# Antibody replacements against an ANR family transcriptional regulator

The target is an ANR family transcriptional regulator: MVIKAKNLQDAEELLHSGISKVELAYDIGSDDFFRLATHWCDRGARITKGHRHFVVQMKSFAIPPNH

The starting antibody Fv, with heavy (H:) and light (L:) chains each numbered sequentially: VH: EVQLVESGGGLVQPGGSLRLSCAASGFTLDNSGINWVRQAPGKGLEWVGEIISFEDLTTTHYAESVKGRFTISRDDSKNSLYLQMNSLKTEDTAVYYCARIPFGADYGGGGPGKNLPWGQGTTVTVSS VL: DIVMTQTPLSLSVTPGQPASISCKSSQSLLDPFGTTYLNWVLQKPGQSPQRLIYEVSKRFSGVPDRFSGSGSGTDFTLKISRVEAEDVGVYYCMQTVGLYTFGQGTKLEIK

A model of the two together, with the target as the first chain:
Amino acid sequence: MVIKAKNLQDAEELLHSGISKVELAYDIGSDDFFRLATHWCDRGARITKGHRHFVVQMKSFAIPPNH
Amino acid sequence: EVQLVESGGGLVQPGGSLRLSCAASGFTLDNSGINWVRQAPGKGLEWVGEIISFEDLTTTHYAESVKGRFTISRDDSKNSLYLQMNSLKTEDTAVYYCARIPFGADYGGGGPGKNLPWGQGTTVTVSS
Amino acid sequence: DIVMTQTPLSLSVTPGQPASISCKSSQSLLDPFGTTYLNWVLQKPGQSPQRLIYEVSKRFSGVPDRFSGSGSGTDFTLKISRVEAEDVGVYYCMQTVGLYTFGQGTKLEIK
């Protein structure tokens, strides 16, 4: 199930809460995108793409429950 | 050694189309945020749009003044980006640059120790 | 769009004297990670733009330490501690939080 994030704060909250597929459904800038992508891909995520936007896709055992 | 080089500018009538190229050398485009910026004669800088590349995936976003008329794309076979400009208006007359503008220190391929200058630009003139 | 307003639009400085350029944004440039995406760009006469400063105060490689940036939220300043002849040109602030926008530019001249 893909959940759409409306901004960077929303994307981080969704990923930290354990949502496994988060679409960055807004005009994210490259600095924010590469910072977010580096952080989550180092923790086992992959970057995919839906129709128009990047999707951060987590593996279940790579999701930190509390930071 | 690393560069972005713009080309494809020229004279075109209002309502016409033109495709600009941005050729990368010394690096690949697969983890990059590359921007088009323009400067009308005697005026300041205006951001046009950005393509963010992550491996073979890309996303684009545009300034409101060009949204729906301009499209940025990537061609890995030529290590190049394109700006397709349609429905051109006289106010689109400018020098067009492609550039890496924003990055943080931990930003792949473009950290603070790497200087990727702006190119010389390519001139687009929209005139009847 | 986030509007970037620079003051002054033109500045004449005696060589060796300091210069200061203000940039105000219509919205905060702070992101949720605590990073403020305010940048400075210089365009020297007859040249393409060049990068000066990112994240408010961080200089790009090769930028002299007489250039310093400061500010937070919506109010930012670029300072040149001692202006040199090579510093002439137009200085732009630029935000990269939203859809990117530039200030109007500040032309620096030597008097």
């Amino acid at each position: 199930m893909v959940i759409k994030a409306k901004n960077l704060q929303d994307a981080e909250e969704l990923l930290h809460s354990g949502i496994s597929k988060v679409e960055l459904a807004y005009d994210i800038g490259s600095d924010d995108f590469f910072r977010l992508a580096t952080h989550w891909c180092d923790r086992g995520a992959r970057i995919t793409k839906g129709h128009r936007h990047f999707v951060v896709q987590m593996k279940s055992f790579a999701i930190p429950p509390n930071h | 050694e690393v560069q972005l080089v713009e080309s494809g500018g020229g004279l075109v009538q209002p309502g016409g189309s033109l495709r600009l190229s941005c050729a990368a050398s010394g690096f690949t485009l697969d983890n990059s945020g590359i921007n088009w910026v323009r400067q009308a004669p005697g005026k300041g800088l205006e951001w046009v749009g950005e393509i963010i590349s992550f491996e073979d995936l890309t996303t684009t976003h545009y300034a409101e003044s060009v949204k729906g008329r301009f499209t940025i794309s990537r061609d890995d076979s030529k290590n190049s980006l394109y700006l397709q400009m349609n429905s051109l208006k006289t106010e689109d007359t400018a020098v067009y640059y492609c550039a890496r503008i924003p990055f943080g220190a931990d930003y792949g391929g473009g950290g603070p120790g790497k200087n990727l200058p702006w190119g010389q630009g390519t001139t687009v003139t929209v005139s009847s | 769009d986030i509007v970037m307003t620079q003051t002054p639009l033109s500045l004449s400085v005696t060589p060796g004297q300091p210069a200061s350029i203000s940039c105000k944004s219509s919205q905060s440039l702070l992101d949720p990670f605590g990073t403020t995406y305010l940048n400075w760009v210089l365009q020297k006469p007859g040249q393409s733009p060049q990068r000066l400063i990112y994240e408010v105060s961080k200089r790009f490689s090769g930028v002299p330490d007489r250039f310093s940036g400061s500010g937070s939220g919506t109010d930012f300043t670029l300072k040149i501690s001692r202006v040199e002849a090579e510093d002439v040109g137009v200085y732009y602030c630029m935000q990269t939080v939203g859809l990117y926008t530039f200030g109007q530019g500040t032309k620096l001249e030597i008097k």

All structures and binding effects described here are predicted by computation rather than measured in a laboratory.

## Step 1: L:Tyr100Phe

If L:Tyr100Phe is made, does predicted binding suffer? Yes, it falls far below that of the starting design, which remains the reference, meaning the best design so far.

In CDR-L3, the tyrosine rests against target Gly29 and hydrogen-bonds to the backbone of target Ser30. Phenylalanine keeps the ring but lacks the hydroxyl, and no reliable complex emerges. The hydroxyl therefore seems to be an important anchor.

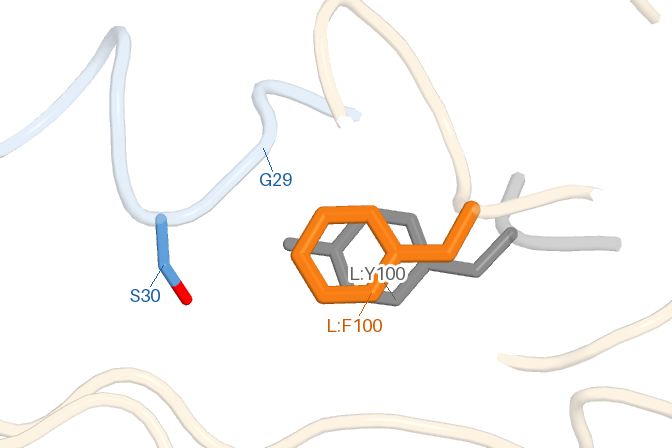
L:Tyr100Phe, with the old side chain in gray, the new one in orange, and target Gly29 and Ser30 in blue. Only one of the repeated predictions is pictured each time, with dashes for its possible hydrogen bonds; the description keeps to bonds found in a majority of the models.

## Step 2: H:Phe54Val

Does H:Phe54Val make the modelled antibody a less effective binder? Yes, it is predicted to be far less effective.

This CDR-H2 ring lies against a hydrophobic patch formed by target Phe33, Phe34, Ile47 and Phe54. With valine, the antibody cannot be placed with confidence. Valine is also nonpolar, but probably too short to cover the patch.

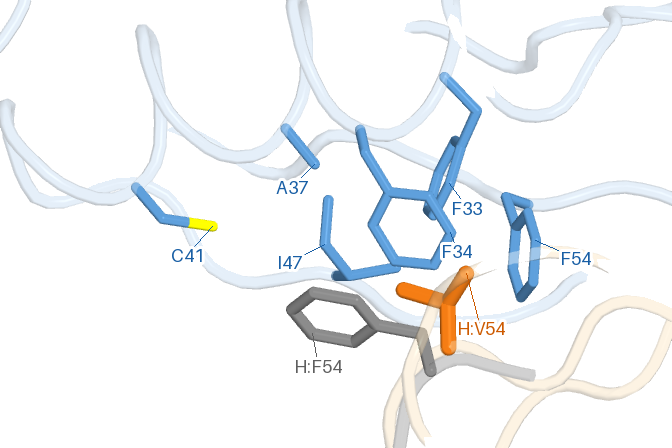
H:Phe54Val laid onto the reference pose, near target Phe33, Phe34, Ile47 and Phe54.

## Step 3: H:Glu50Ile

How should H:Glu50Ile rank against the reference? Far below it in predicted binding.

The CDR-H2 glutamate hydrogen-bonds to target Ser30. An isoleucine side chain cannot do this, and the variant has no dependable binding geometry. A likely cost is that a polar target group is left facing hydrocarbon.

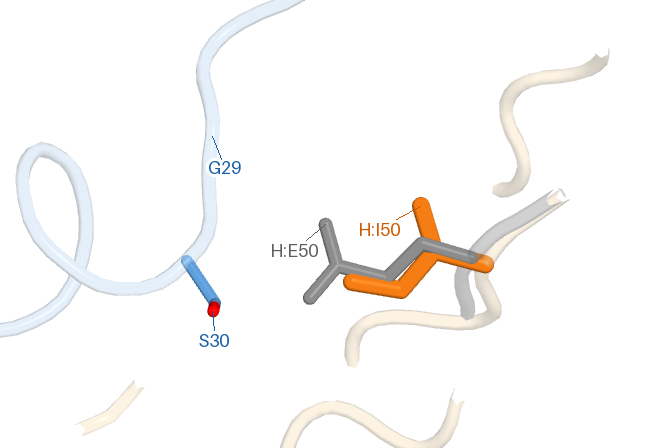
H:Glu50Ile laid onto the reference pose, beside target Gly29 and Ser30.

## Step 4: H:Ile101Gly

What is the effect of H:Ile101Gly? Strongly favourable: predicted binding improves greatly, and this variant becomes the reference.

The CDR-H3 isoleucine has no consistent target contact, and glycine only grazes target Ser30 and Asp31. Elsewhere, H:Ile52 and H:His61 gain packing against target Ile28, and H:Glu50 shifts its hydrogen bond to the backbone of target Ser30. H:Phe54 loses contact with target Phe34, as does L:Tyr100 with target Gly29. The benefit seems indirect: less bulk or a more flexible backbone may let the surrounding residues settle better.

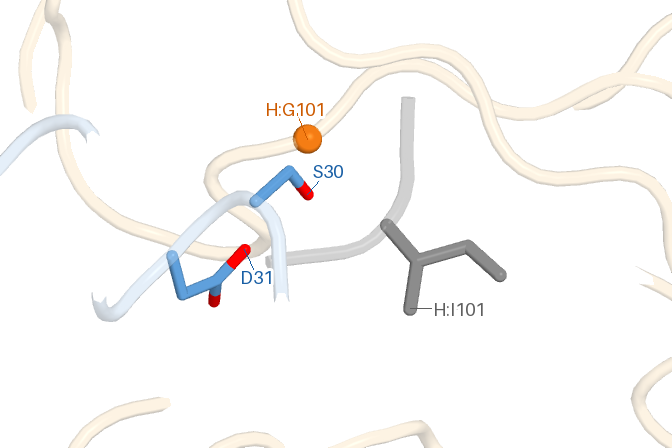
H:Ile101Gly near target Ser30 and Asp31, with the earlier antibody laid onto the new pose.

## Step 5: H:Ser53Asn

Is H:Ser53Asn likely to be harmful? No, it is predicted to be about neutral, and the reference keeps serine.

Either residue at this CDR-H2 position only brushes target Phe34. Exchanging one small polar side chain for another probably matters little with so slight a contact.

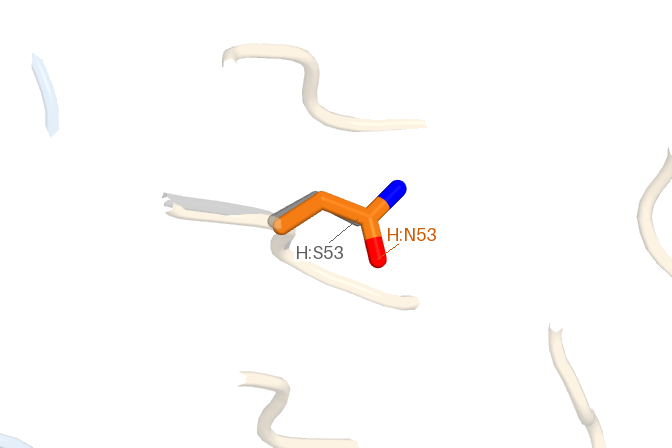
H:Ser53Asn, with no target residue close enough to be drawn.

## Step 6: H:Ile52Leu

If H:Ile52Leu is made, is binding expected to suffer? Yes, predicted binding weakens.

From CDR-H2, isoleucine reaches target Ile28, Gly29, Ser30, Phe33, Phe34 and Phe54. Leucine retains only target Phe34. The H:Glu50 hydrogen bond also disappears, along with light-chain packing against target Arg35 and His39. Because the two side chains are isomers, the position of the branch appears to decide the fit.

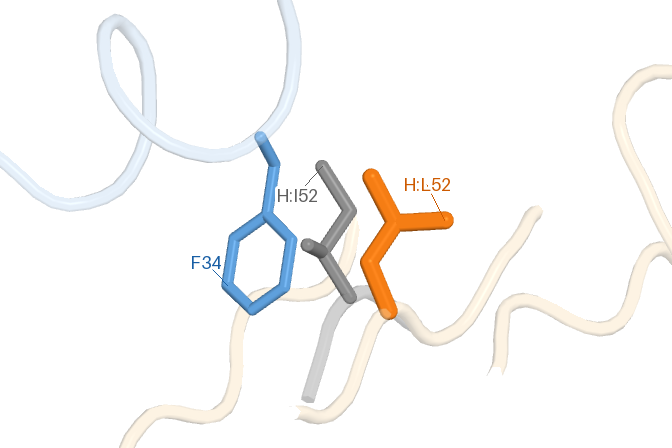
H:Ile52Leu beside target Phe34, with the reference antibody laid onto the new pose.

## Step 7: H:Leu57Ile

Does H:Leu57Ile render the modelled antibody less effective? Yes, it is expected to bind less well.

Both side chains at this CDR-H2 position meet target Thr48, Lys49 and Phe54, in the target's strands. The contacts are unchanged and do not explain the decline.

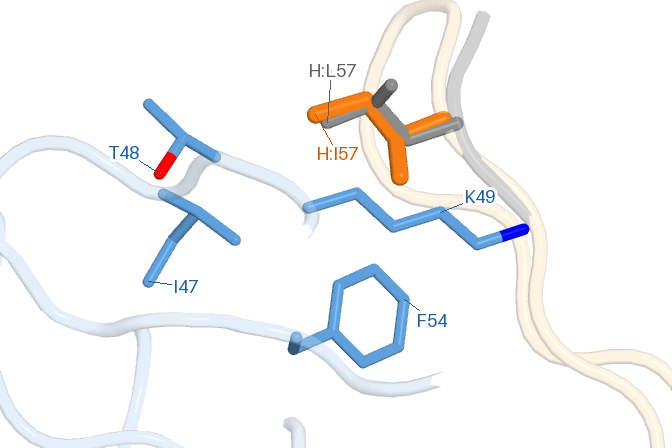
H:Leu57Ile with target Ile47, Thr48, Lys49 and Phe54.

## Step 8: H:Phe54Ile

Where does H:Phe54Ile stand against the reference? Below it in computed binding.

Isoleucine keeps target Phe33 and Ile47 but trades target Phe54 for Phe34. H:Leu57 also loses target Phe54, and H:His61 no longer packs against target Ile28. The penalty is milder than valine's in the starting design, suggesting that extra nonpolar bulk partly substitutes for the ring.

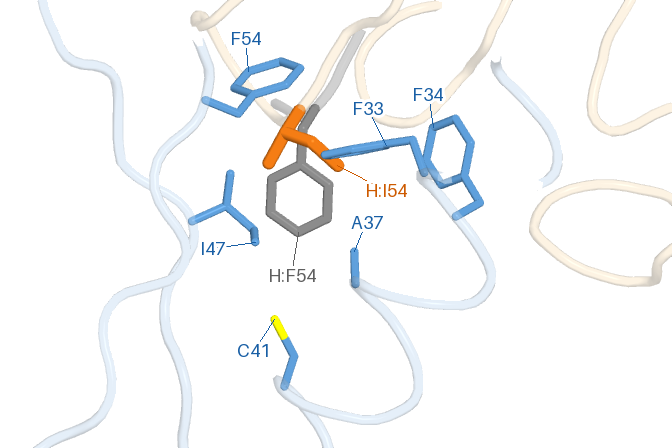
H:Phe54Ile among target Phe33, Phe34, Ile47 and Phe54.

## Step 9: H:Asn31Met

How is the effect of H:Asn31Met best characterised? As neutral: predicted binding is essentially unaltered, and asparagine stays.

This CDR-H1 position skims target Phe34 before and after the replacement. Methionine could in principle lie against an aromatic ring, but here it makes no substantial contact.

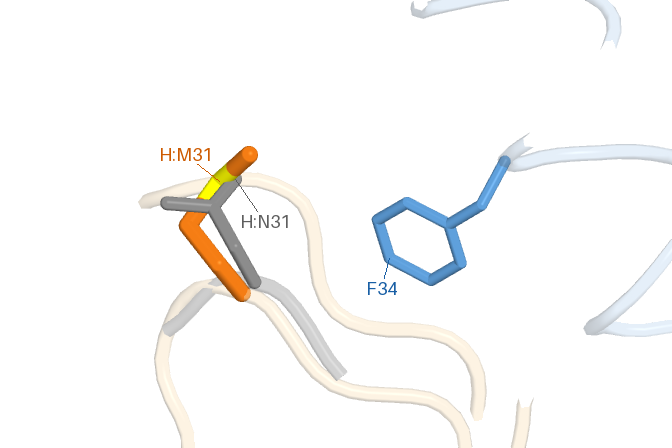
H:Asn31Met near target Phe34.

## Step 10: L:Phe33Asp

Is L:Phe33Asp likely to do harm? Yes, the predicted harm to binding is severe.

The CDR-L1 ring sits against target Glu12, Arg35, Leu36 and His39, all in helices. Aspartate yields no trustworthy complex. It removes a broad packing surface and may bring a negative charge too near target Glu12, apparently outweighing any attraction to target Arg35.

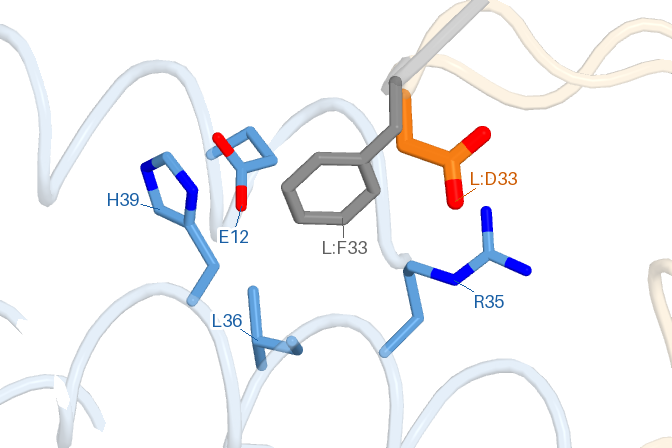
L:Phe33Asp laid onto the reference pose, with target Glu12, Arg35, Leu36 and His39.

## Step 11: L:Leu99Phe

With L:Leu99Phe in place, does computed binding suffer? Yes, it is predicted to decline.

Either CDR-L3 residue contacts target Asp27. Although H:Thr59 gains target Lys49, H:Glu50 loses its bond to the target Ser30 backbone and H:His61 loses its packing against target Ile28. The larger ring may nudge the antibody out of alignment with this stretch.

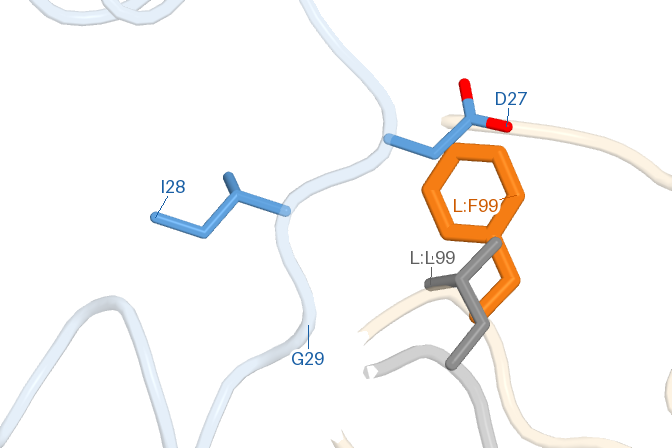
L:Leu99Phe beside target Asp27, Ile28 and Gly29.

## Step 12: H:Gly33Tyr

Does H:Gly33Tyr leave the modelled antibody less effective? Yes, its expected binding is much poorer.

The CDR-H1 glycine lies just within reach of target Ser30 and Phe34. With tyrosine, no convincing bound arrangement is found, probably because the ring has no room. A position with little contact does not necessarily have space to fill.

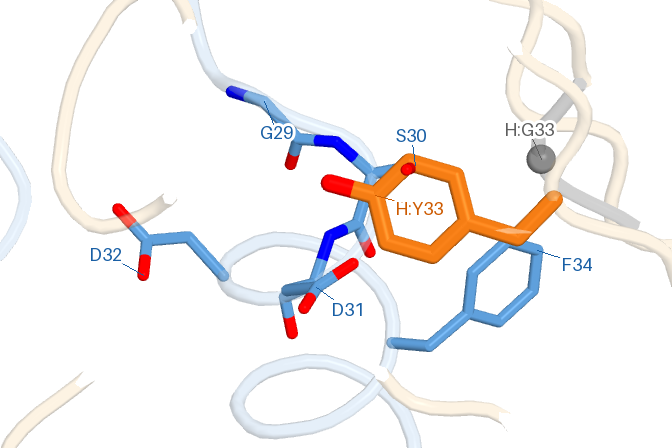
H:Gly33Tyr laid onto the reference pose, near target Gly29, Ser30, Asp31, Asp32 and Phe34.

## Step 13: L:Pro32His

How should L:Pro32His rank against the reference? About level in predicted binding, so proline is kept.

In CDR-L1, proline touches target Leu8, Gln9 and Glu12, whereas histidine keeps only Gln9. Neighbouring L:Phe33 loses target Leu36 and His39, while H:Leu57 gains target Ile47. That gain may compensate, but the contacts do not clearly account for the even result.

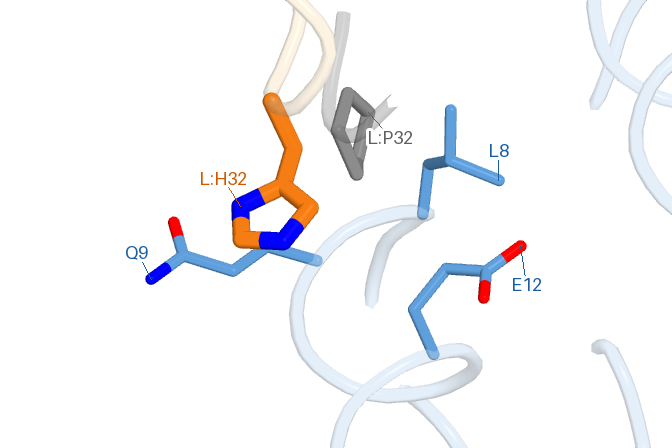
L:Pro32His with target Leu8, Gln9 and Glu12.

## Step 14: L:Gly98Asn

What effect does L:Gly98Asn have? An unfavourable one: modelled binding suffers.

This CDR-L3 position exchanges a glancing contact with target Gly29 for one with target Asp27. Hydrogen bonds appear from H:Glu50 to target Ser30 and from H:His61 to target Asp27, and H:Pro102 meets target Ser30. However, H:Ile52, L:Tyr37 and L:Thr96 lose packing against target Ile28, Arg35 and Asp31, respectively. Adding a side chain may reshape the loop at a cost the new bonds do not repay.

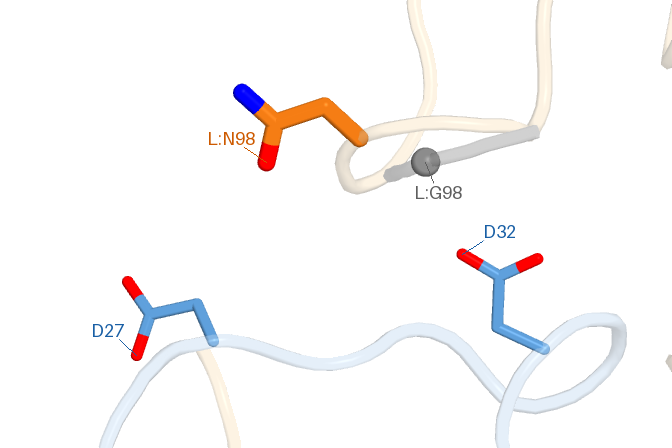
L:Gly98Asn near target Asp27 and Asp32.

## Step 15: H:Ile52Tyr

Is H:Ile52Tyr expected to harm binding? Yes, the predicted loss is large.

Isoleucine nestles between target residues Ile28 to Ser30 and the target's cluster of phenylalanines. With tyrosine, the antibody's placement becomes uncertain. Together with the leucine result, this suggests a closely shaped site that tolerates neither different branching nor a large ring.

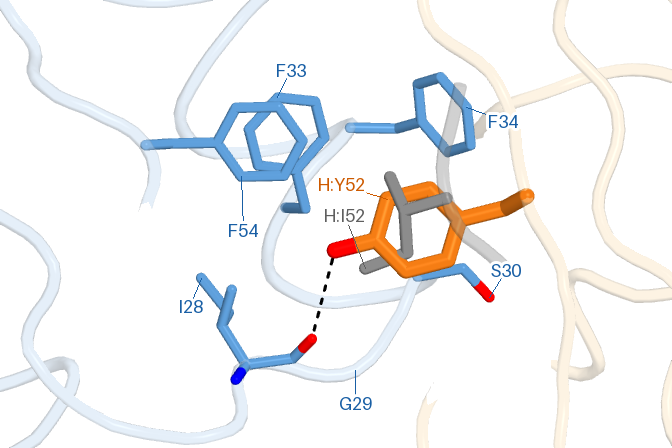
H:Ile52Tyr among target Ile28, Gly29, Ser30, Phe33, Phe34 and Phe54.

## Step 16: H:Tyr107Leu

If H:Tyr107Leu is made, does modelled binding suffer? Yes, it is expected to weaken.

The CDR-H3 tyrosine leans on target Phe34, while leucine finds no lasting contact. H:Asp106 takes up target Phe34, and packing against target Asp31 passes from H:Pro102 to H:Phe103 and H:Ala105. The H:Phe103 backbone loses its hydrogen bond to target Asp31, as does H:Glu50 to the target Ser30 backbone. The ring may help hold the loop in a shape that supports these bonds.

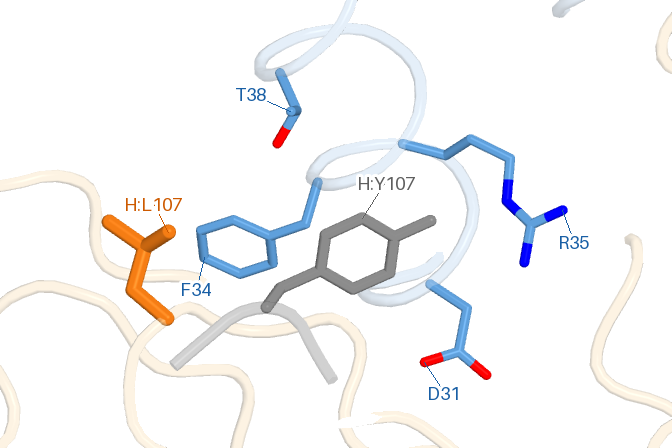
H:Tyr107Leu with target Asp31, Phe34, Arg35 and Thr38.

## Step 17: L:Phe33Tyr

Does L:Phe33Tyr make the modelled antibody less effective? No, it is predicted to bind more effectively, and it becomes the reference.

Tyrosine preserves the ring's contacts with target Glu12, Arg35, Leu36 and His39 and adds a hydrogen bond to that glutamate. L:Tyr100 also gains packing against target Asp31. Unlike aspartate, tyrosine offers the nearby carboxylate a donor while keeping the aromatic surface, which plausibly explains the gain.

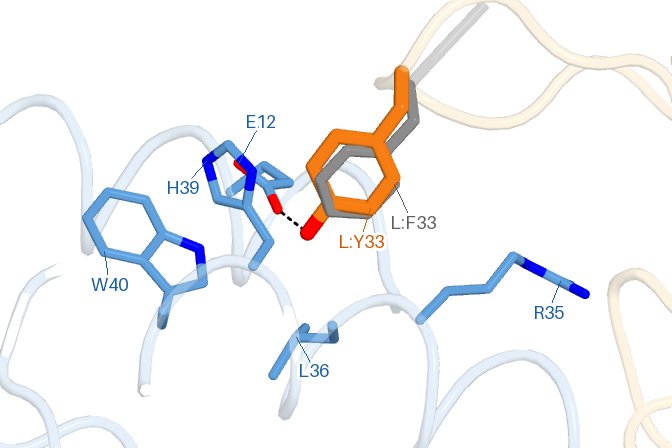
L:Phe33Tyr with target Glu12, Arg35, Leu36, His39 and Trp40.

## Step 18: H:Phe54Thr

Where does H:Phe54Thr rank against the reference? Far below it in predicted binding, so phenylalanine stays.

Threonine still meets target Phe33, Ile47 and Phe54, so the contact partners alone do not explain the drop. A small side chain bearing a hydroxyl probably covers this patch poorly. Valine, isoleucine and threonine all point to a preference for a large, flat, nonpolar surface.

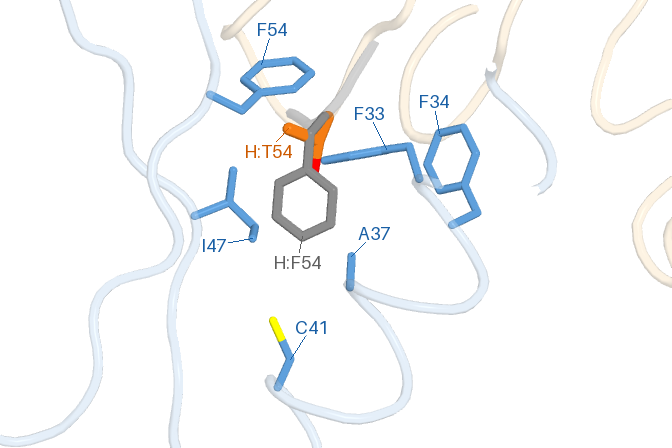
H:Phe54Thr near target Phe33, Phe34, Ile47 and Phe54.

## The resulting design

The best design overall is H:Ile101Gly + L:Phe33Tyr. Its interface is modelled with confidence, and its predicted binding is far better than that of the start.

Its sequence is: VH: EVQLVESGGGLVQPGGSLRLSCAASGFTLDNSGINWVRQAPGKGLEWVGEIISFEDLTTTHYAESVKGRFTISRDDSKNSLYLQMNSLKTEDTAVYYCARGPFGADYGGGGPGKNLPWGQGTTVTVSS VL: DIVMTQTPLSLSVTPGQPASISCKSSQSLLDPYGTTYLNWVLQKPGQSPQRLIYEVSKRFSGVPDRFSGSGSGTDFTLKISRVEAEDVGVYYCMQTVGLYTFGQGTKLEIK

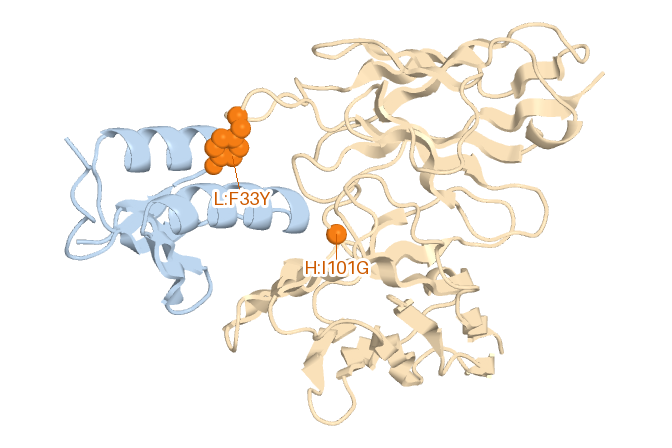
The whole complex, with the target in pale blue, the antibody in pale orange, and H:Ile101Gly + L:Phe33Tyr marked by orange spheres.

## What this target wants from a binder

The predictions favour closely fitted nonpolar side chains in CDR-H2, facing target Phe33, Phe34, Ile47 and Phe54. H:Ile52, H:Phe54 and H:Leu57 fill this role, and even swapping leucine and isoleucine carries a cost.

Along target Asp27 to Asp31, they favour hydrogen-bonding partners. In the final model, H:Asn35 and H:Glu50 bond to target Ser30, framework residue H:His61 to the target Ile28 backbone, and both L:Tyr100 and the H:Phe103 backbone to target Asp31. Against the helical surface around target Glu12 and Arg35, they prefer an aromatic ring with a donor, as in L:Tyr33.

Glycine is favoured over the alternatives tried at H:33, H:101 and L:98, and H:Tyr107 and L:Leu99 are best retained. H:31, H:53 and L:32 each tolerate the one replacement tested. Above all, the predictions argue against shrinking the interface rings, removing the polar groups of H:Glu50 or L:Tyr100, placing an acid at L:33, and crowding H:33 or H:52 with a large ring.